The target is a LysR-family regulatory helix-turn-helix protein from Pseudomonadota, represented by a sequence that may cover only one domain: MDWDNLRFFLELSRAKKLTVAARRLGVDHTTVARRVPALEKSLGQPLFIRDGSGYGPTEAGHRLLV

Its binding site is a largely hydrophobic surface formed by helices and adjoining loops. The binder is a nanobody of 113 residues, which starts as: QVQLQESGGGLVQPGGSLRLSCAASGTPSFVGTSGWYRQAPGKERELVASINIDDSTKYAESVEGRFTISRDNVKNTLYLQMNSLKPEDTAMYYCRDYLFQSWGQGTQVTVSS

Predicted complex (target, then binder):
């Protein structure tokens, strides 16, 4: 597991949009779009639900944030 | 399912120290809120210490300044360093991984006055 993926999860949870999270992290938005699913796969847990262009946490996502 | 195993408990004199470990098997663990709880005979299980995803920590007032929670993501292990132990710290100690809603089996700490 790449532990750096947690900071991408945290920033997307705060920003709720890939482009905003990417800007705050100083990376291209495709990096966020790749690293968050990689984290989900390594944990065996979906962490976000997409709603249009926004992102909200799943139940597991909420538990990871608490 | 994540399986958690506590170790490091035992019998110690007042003023002594112990370090508890909680090893997780299988999936990467302790990535989010994780904690140590304790339960003395005849009492409710209580939170002792927790550590958040950003490494911020919280402690029960009765243990603050004496206990330190930490984790090692490489070893997949949660720790509780217990210093200046008192008879009142005697309890079964449990670890918890909040993401996976998992508990360990517990390790007994006995502080003999």
């Amino acid at each position: 597991m790449d532990w750096d993926n947690l900071r991408f999860f945290l920033e997307l949870s705060r920003a709720k949009k890939l482009t905003v999270a990417a800007r705050r992290l100083g990376v291209d938005h495709t990096t966020v779009a790749r690293r968050v699913p990689a984290l989900e796969k390594s944990l065996g847990q979906p962490l976000f639900i997409r709603d249009g262009s926004g992102y909200g946490p799943t139940e597991a996502g909420h538990r990871l944030l608490v | 399912q994540v399986q958690l195993q506590e170790s490091g408990g035992g019998l110690v004199q007042p003023g002594g120290s112990l370090r508890l470990s909680c090893a997780a098997s299988g999936t990467p663990s302790f990535v989010g809120t994780s904690g140590w709880y304790r339960q003395a005979p005849g009492k409710e299980r209580e939170l002792v210490a927790s550590i958040n995803i950003d490494d911020s920590t919280k402690y029960a007032e009765s243990v603050e300044g004496r206990f330190t929670i930490s984790r090692d993501n490489v070893k997949n292990t949660l720790y509780l360093q217990m210093n200046s132990l008192k008879p009142e710290d005697t309890a079964m100690y449990y670890c918890r991984d909040y993401l996976f809603q998992s508990w360990g089996q517990g390790t007994q700490v006995t502080v003999s006055s």

Numbering is sequential along each chain and follows no antibody scheme. Initially, the binder's CDR1 places P28 against target M1, and V31 among target M1, W3, L6, L43 and L64. I53 in CDR2 meets target F9, L10 and L64, while CDR3 lies along target Q45, A60, R63, L64 and V66.

All structures and outcomes here come from computation, not from measurement. Each mutant carries one or more swaps in the binder and is compared with the reference, the best design so far.

Predicted binding with T33R+Y98V+F100Y improves. R33 keeps the threonine's hydrogen bond to the backbone of target V66 and adds packing there, whereas V98 gives up most of the tyrosine's contact with that residue. Y100 still rests on target Q45 and now hydrogen-bonds to the backbone of target L43. Elsewhere, binder N52 gains a bond to the target's V66 backbone, and binder I53 reaches target L6. No single swap can be credited, and all three enter the reference.

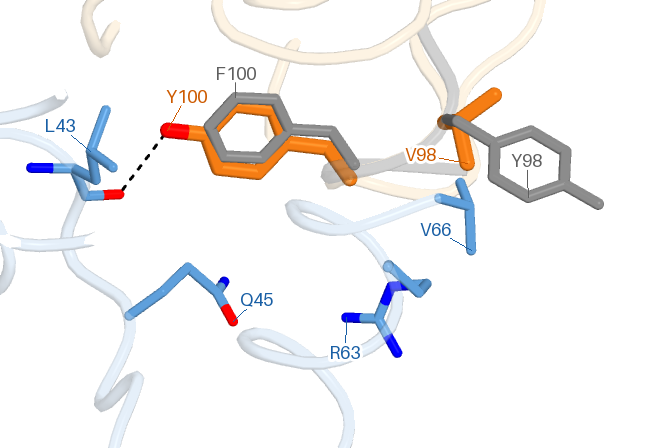
F100Y and Y98V beside target L43, Q45, R63 and V66, with old side chains gray, new ones orange and target residues blue. Each close-up shows one of several predicted models, with close polar atoms joined by dashes; the text follows the consensus of the predictions, so the two can differ.

Once T27I is made, the binder is expected to grip the target more tightly than the reference does. Both side chains at this CDR1 position only graze target S42 and L43, so the contacts do not explain the gain, although a nonpolar group may be a better neighbour for leucine. The swap is kept.

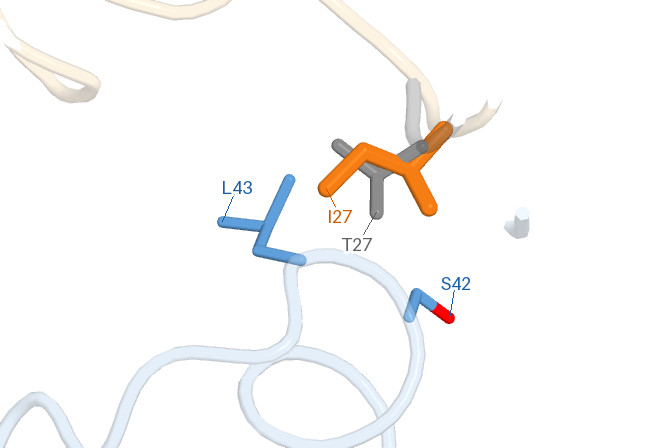
T27I near target S42 and L43.

Against the target, the N52R form is predicted to perform on a par with the reference, which stays unchanged. This CDR2 swap exchanges the hydrogen bond to the backbone of target V66 for a glancing contact. Binder V31 also loses target L43, and binder I53 loses target L6, suggesting that none of these interactions is essential.

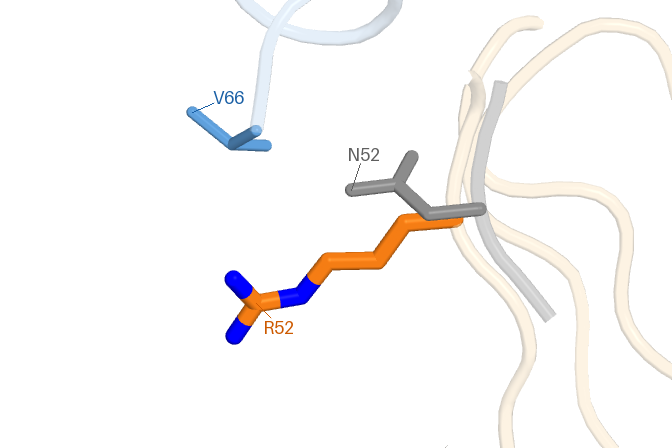
N52R beside target V66.

Modelled binding with N52H+I53W+V98F worsens. H52 preserves the bond to target V66 and adds packing, while F98 gains a backbone hydrogen bond to target R63. However, W53 retains only L10 of the isoleucine's target partners L6, L10 and L64, and binder R33 and L99 stop packing against target V66 and L64, respectively. The lost packing may outweigh the additions, and the swaps are discarded.

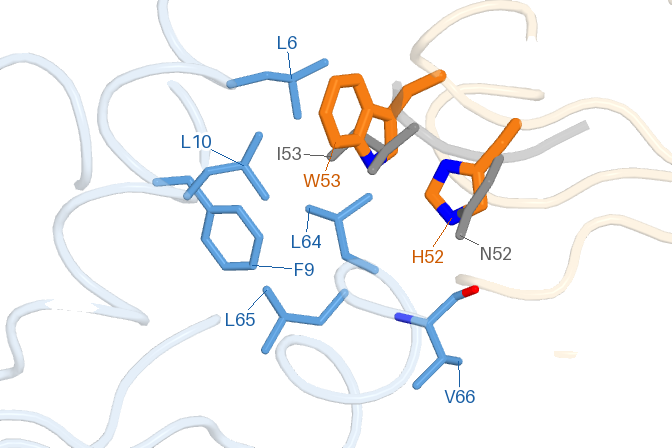
I53W and N52H with target L6, F9, L10, L64, L65 and V66.

With P28Q+G32S+R33K in place, the binder is expected to hold the target far more loosely. In the reference, P28 lies against target M1 and W3, G32 skims target L64, and R33 bonds to target V66. The mutant cannot be placed reliably, so its contacts are unknown and the effects of these CDR1 swaps cannot be separated.

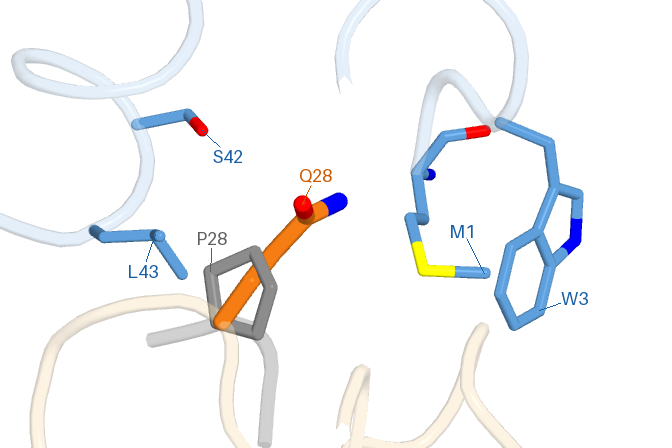
P28Q with target M1, W3, S42 and L43.

The L99M form performs far worse than the reference in the prediction. Leucine at this CDR3 position fits among target L43, A60 and L64, with a backbone hydrogen bond to target R63. Methionine keeps all but the A60 contact, while binder V31 and I53 lose target L43 and L6, respectively. A flexible, unbranched chain probably fills this space less well.

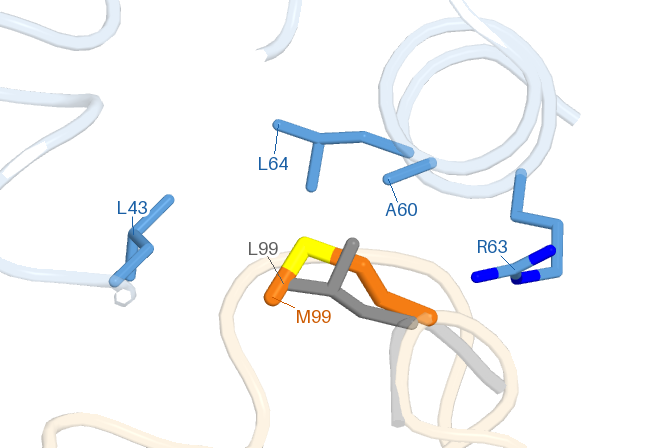
L99M among target L43, A60, R63 and L64.

Computed binding with R33I worsens sharply. Arginine both packs against target V66 and bonds to its backbone, whereas the mutant has no dependable bound arrangement. An isoleucine side chain cannot donate a hydrogen bond, and its branched shape may also fit poorly here.

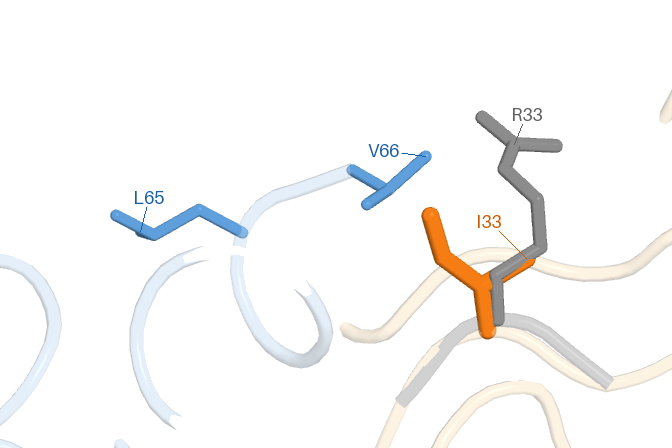
R33I laid onto the reference pose, near target L65 and V66.

Once L99V is made, the predicted grip is far looser than that of the reference. No trustworthy placement emerges to compare with leucine's contacts at target L43, A60 and L64. Valine is one carbon shorter and branches nearer the backbone, so it plausibly cannot span these residues.

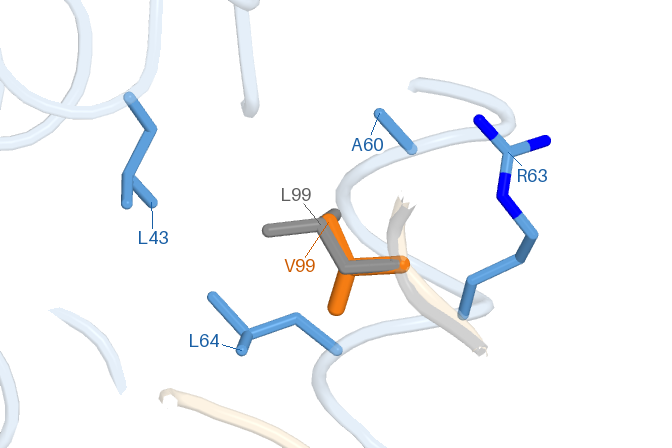
L99V with target L43, A60, R63 and L64.

Against the target, the R33Y form is expected to fare far worse than the reference. Its binding geometry is uncertain, leaving no evidence that anything replaces arginine's hold on target V66. Tyrosine can donate a hydrogen bond, but its rigid ring may be hard to accommodate where a flexible chain fits.

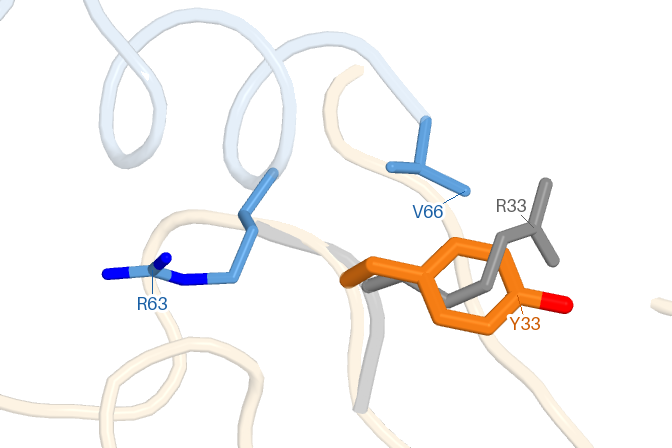
R33Y superimposed on the reference pose, beside target R63 and V66.

Predicted binding with P28L+R33K+I53F falls steeply. The swaps alter the binder's contacts with target M1 and W3, with target V66, and with target L6, L10 and L64, and no reliable complex results. R33K is shared with an earlier unfavourable mutant, but neither case isolates it.

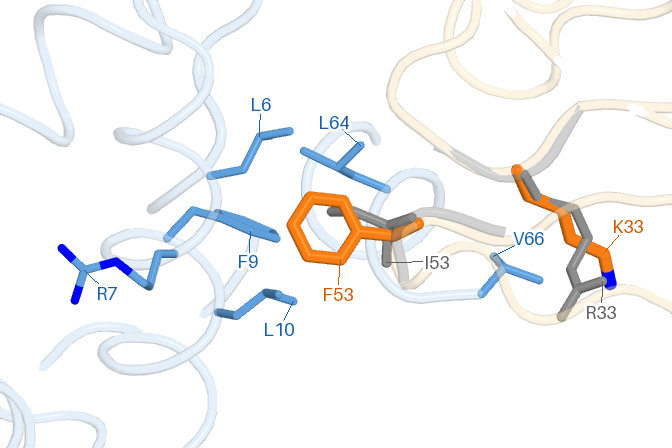
I53F and R33K laid onto the reference pose, with target L6, R7, F9, L10, L64 and V66.

After L99I, the binder is predicted to grip far more loosely. Leucine's packing on target L43, A60 and L64 gives way to an uncertain placement. Because the two side chains are isomers, the result points to shape as the requirement, in keeping with the methionine and valine mutants.

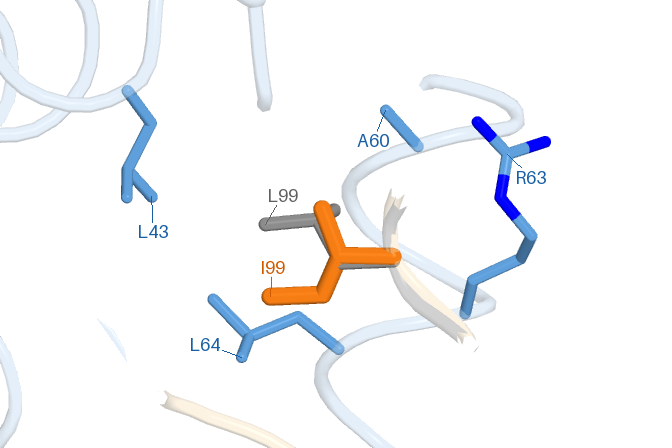
L99I with target L43, A60, R63 and L64.

The D54R form is computed to perform better than the reference. Aspartate at this CDR2 position has no consistent target contact, and arginine merely brushes target L10 and L65. Binder N52 meanwhile loses its bond to target V66, and binder I53 its contact with target L6. The contacts leave the gain unexplained, though the reversed charge or longer side chain may contribute. This mutant becomes the reference.

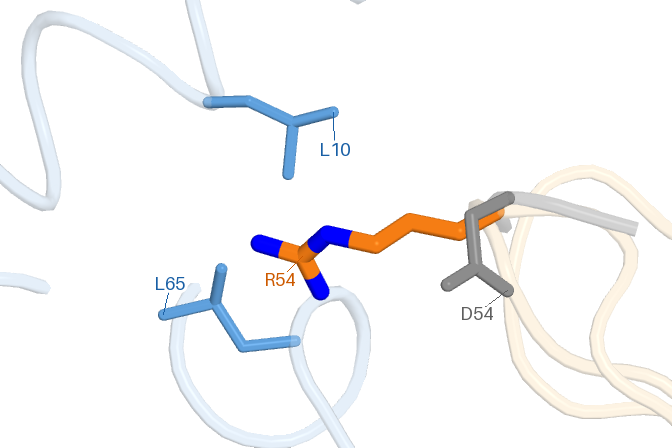
D54R near target L10 and L65.

Modelled binding with P28G worsens. Proline rests on target M1, whereas glycine makes no lasting contact, and binder V31 also loses target L64. The proline ring probably supplies both a nonpolar surface and a restraint on the shape of CDR1.

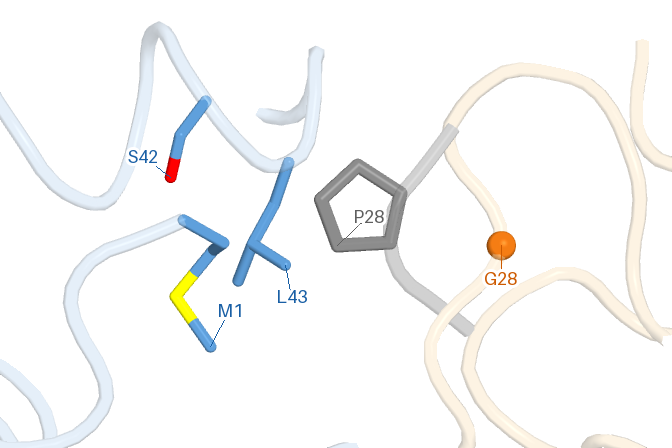
P28G with target M1, S42 and L43.

Once I53E is made, the expected hold on the target is far weaker. Isoleucine sits against target F9, L10 and L64, while the mutant finds no well-defined position. The likely reason is the cost of burying a carboxylate among hydrophobic side chains.

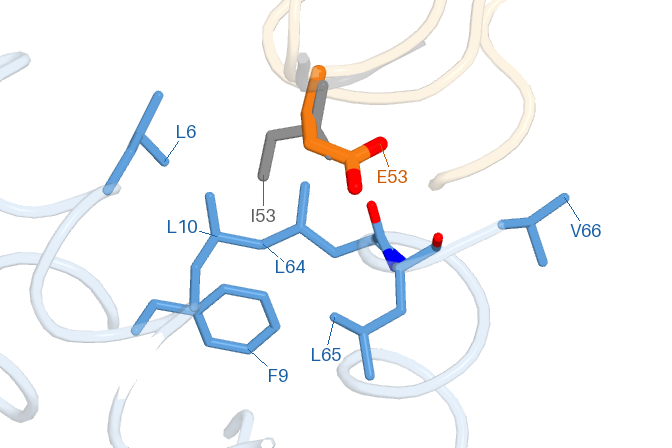
I53E overlaid on the reference pose, among target L6, F9, L10, L64, L65 and V66.

Against the target, the R33G form is predicted to perform worse than the reference. The hydrogen bond and packing at target V66 disappear, leaving faint contact with target L64 and V66. The penalty is milder than those of isoleucine and tyrosine against the earlier reference, which suggests that an ill-fitting side chain costs more here than an absent one.

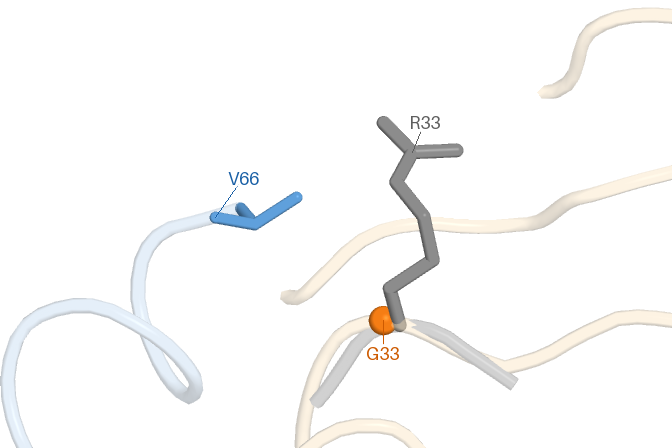
R33G beside target V66.

Computed binding with P28A+R33S+L99F deteriorates greatly. The swaps shrink the side chains facing target M1 and V66 and put a ring where leucine meets target L43, A60 and L64. The new contacts cannot be assigned with confidence. Each position has proved sensitive alone, so any of these swaps could contribute.

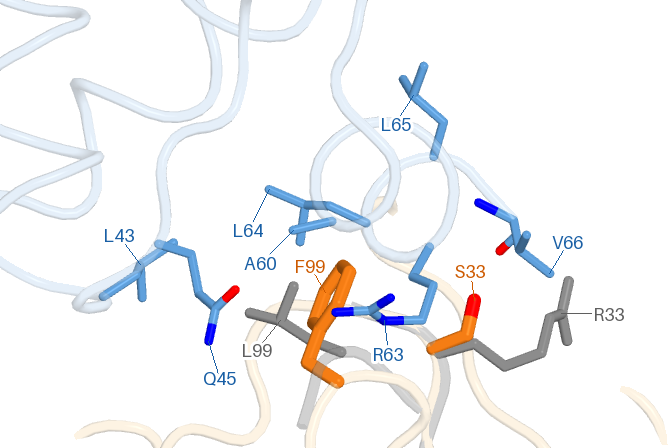
L99F and R33S laid onto the reference pose, with target L43, Q45, A60, R63, L64, L65 and V66.

With G32K made, the binder is expected to grip far more loosely than the reference does. Glycine only just reaches target L64, yet lysine leaves no credible bound arrangement. There may be no room for a long, charged side chain, or CDR1 may need a backbone conformation that favours glycine.

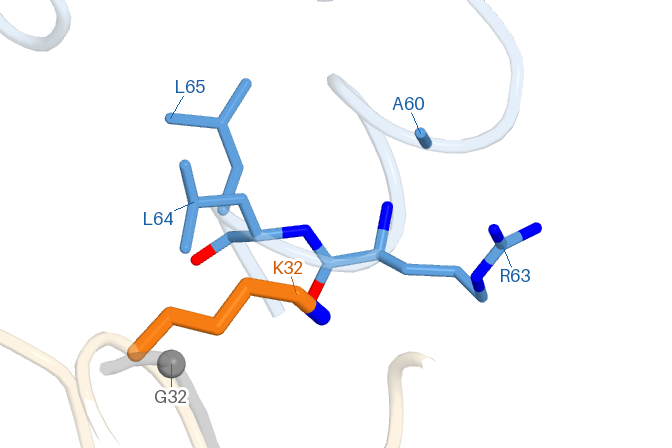
G32K superimposed on the reference pose, near target A60, R63, L64 and L65.

The I53W form fares far worse than the reference in the prediction. Isoleucine bridges target F9, L10 and L64, but tryptophan engages only L10, as it did in the earlier combined mutant. The indole appears too bulky for this patch, despite its hydrophobic character.

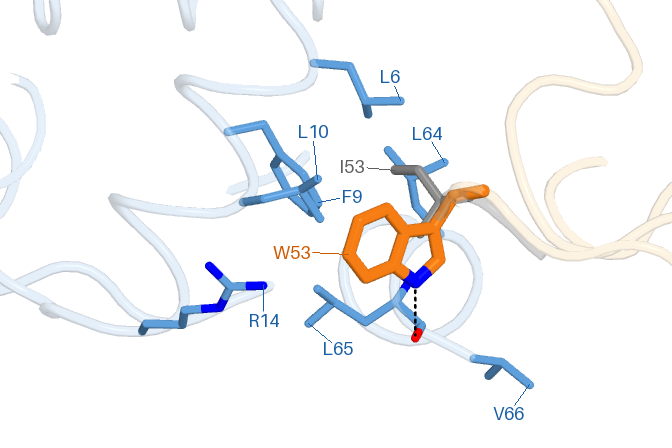
I53W with target L6, F9, L10, R14, L64, L65 and V66.

Predicted binding with Y100F holds. Removing the hydroxyl eliminates the hydrogen bond to the backbone of target L43, but the ring stays on target Q45 and now packs against L43 too. That bond therefore seems dispensable, perhaps because packing compensates. The reference retains Y100.

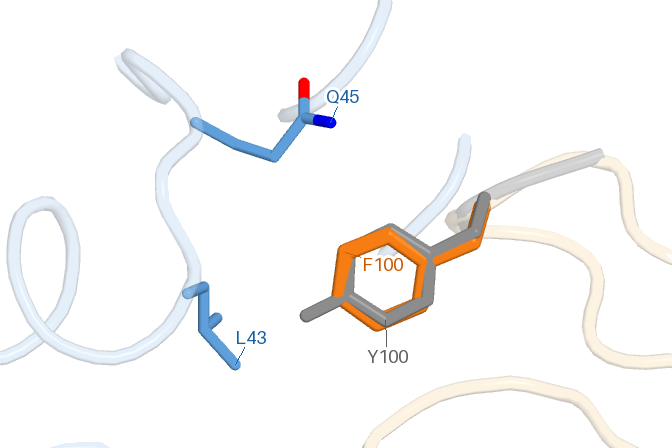
Y100F beside target L43 and Q45.

The best design overall carries T27I+T33R+D54R+Y98V+F100Y. Its interface is modelled with confidence, and it is predicted to bind far better than the starting nanobody. Its sequence is: QVQLQESGGGLVQPGGSLRLSCAASGIPSFVGRSGWYRQAPGKERELVASINIRDSTKYAESVEGRFTISRDNVKNTLYLQMNSLKPEDTAMYYCRDVLYQSWGQGTQVTVSS

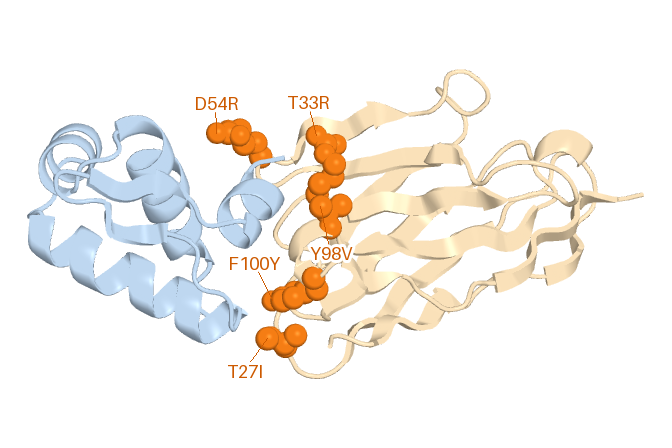
The final complex, with the target pale blue, the binder pale orange and side chains that differ from the start as orange spheres.

Taken together, the predictions favour a binder that covers this target's hydrophobic surface with closely fitting aliphatic side chains. Binder position 99 prefers leucine against target L43, A60 and L64, and position 53 prefers isoleucine against target F9, L10 and L64. In CDR1, the preferred residues are proline at 28 against target M1, glycine at 32, and arginine at 33 to bond with the backbone of target V66. Binder V31 also lies at the centre of the interface, although no mutant tests it.

At the margins, the predictions favour isoleucine at binder position 27 and arginine at 54, accept either tyrosine or phenylalanine at 100, and tolerate asparagine or arginine at 52. They argue against a negative charge or a large ring at 53, isoleucine, tyrosine or glycine at 33, lysine at 32, glycine at 28, and even conservative replacements for the leucine at 99.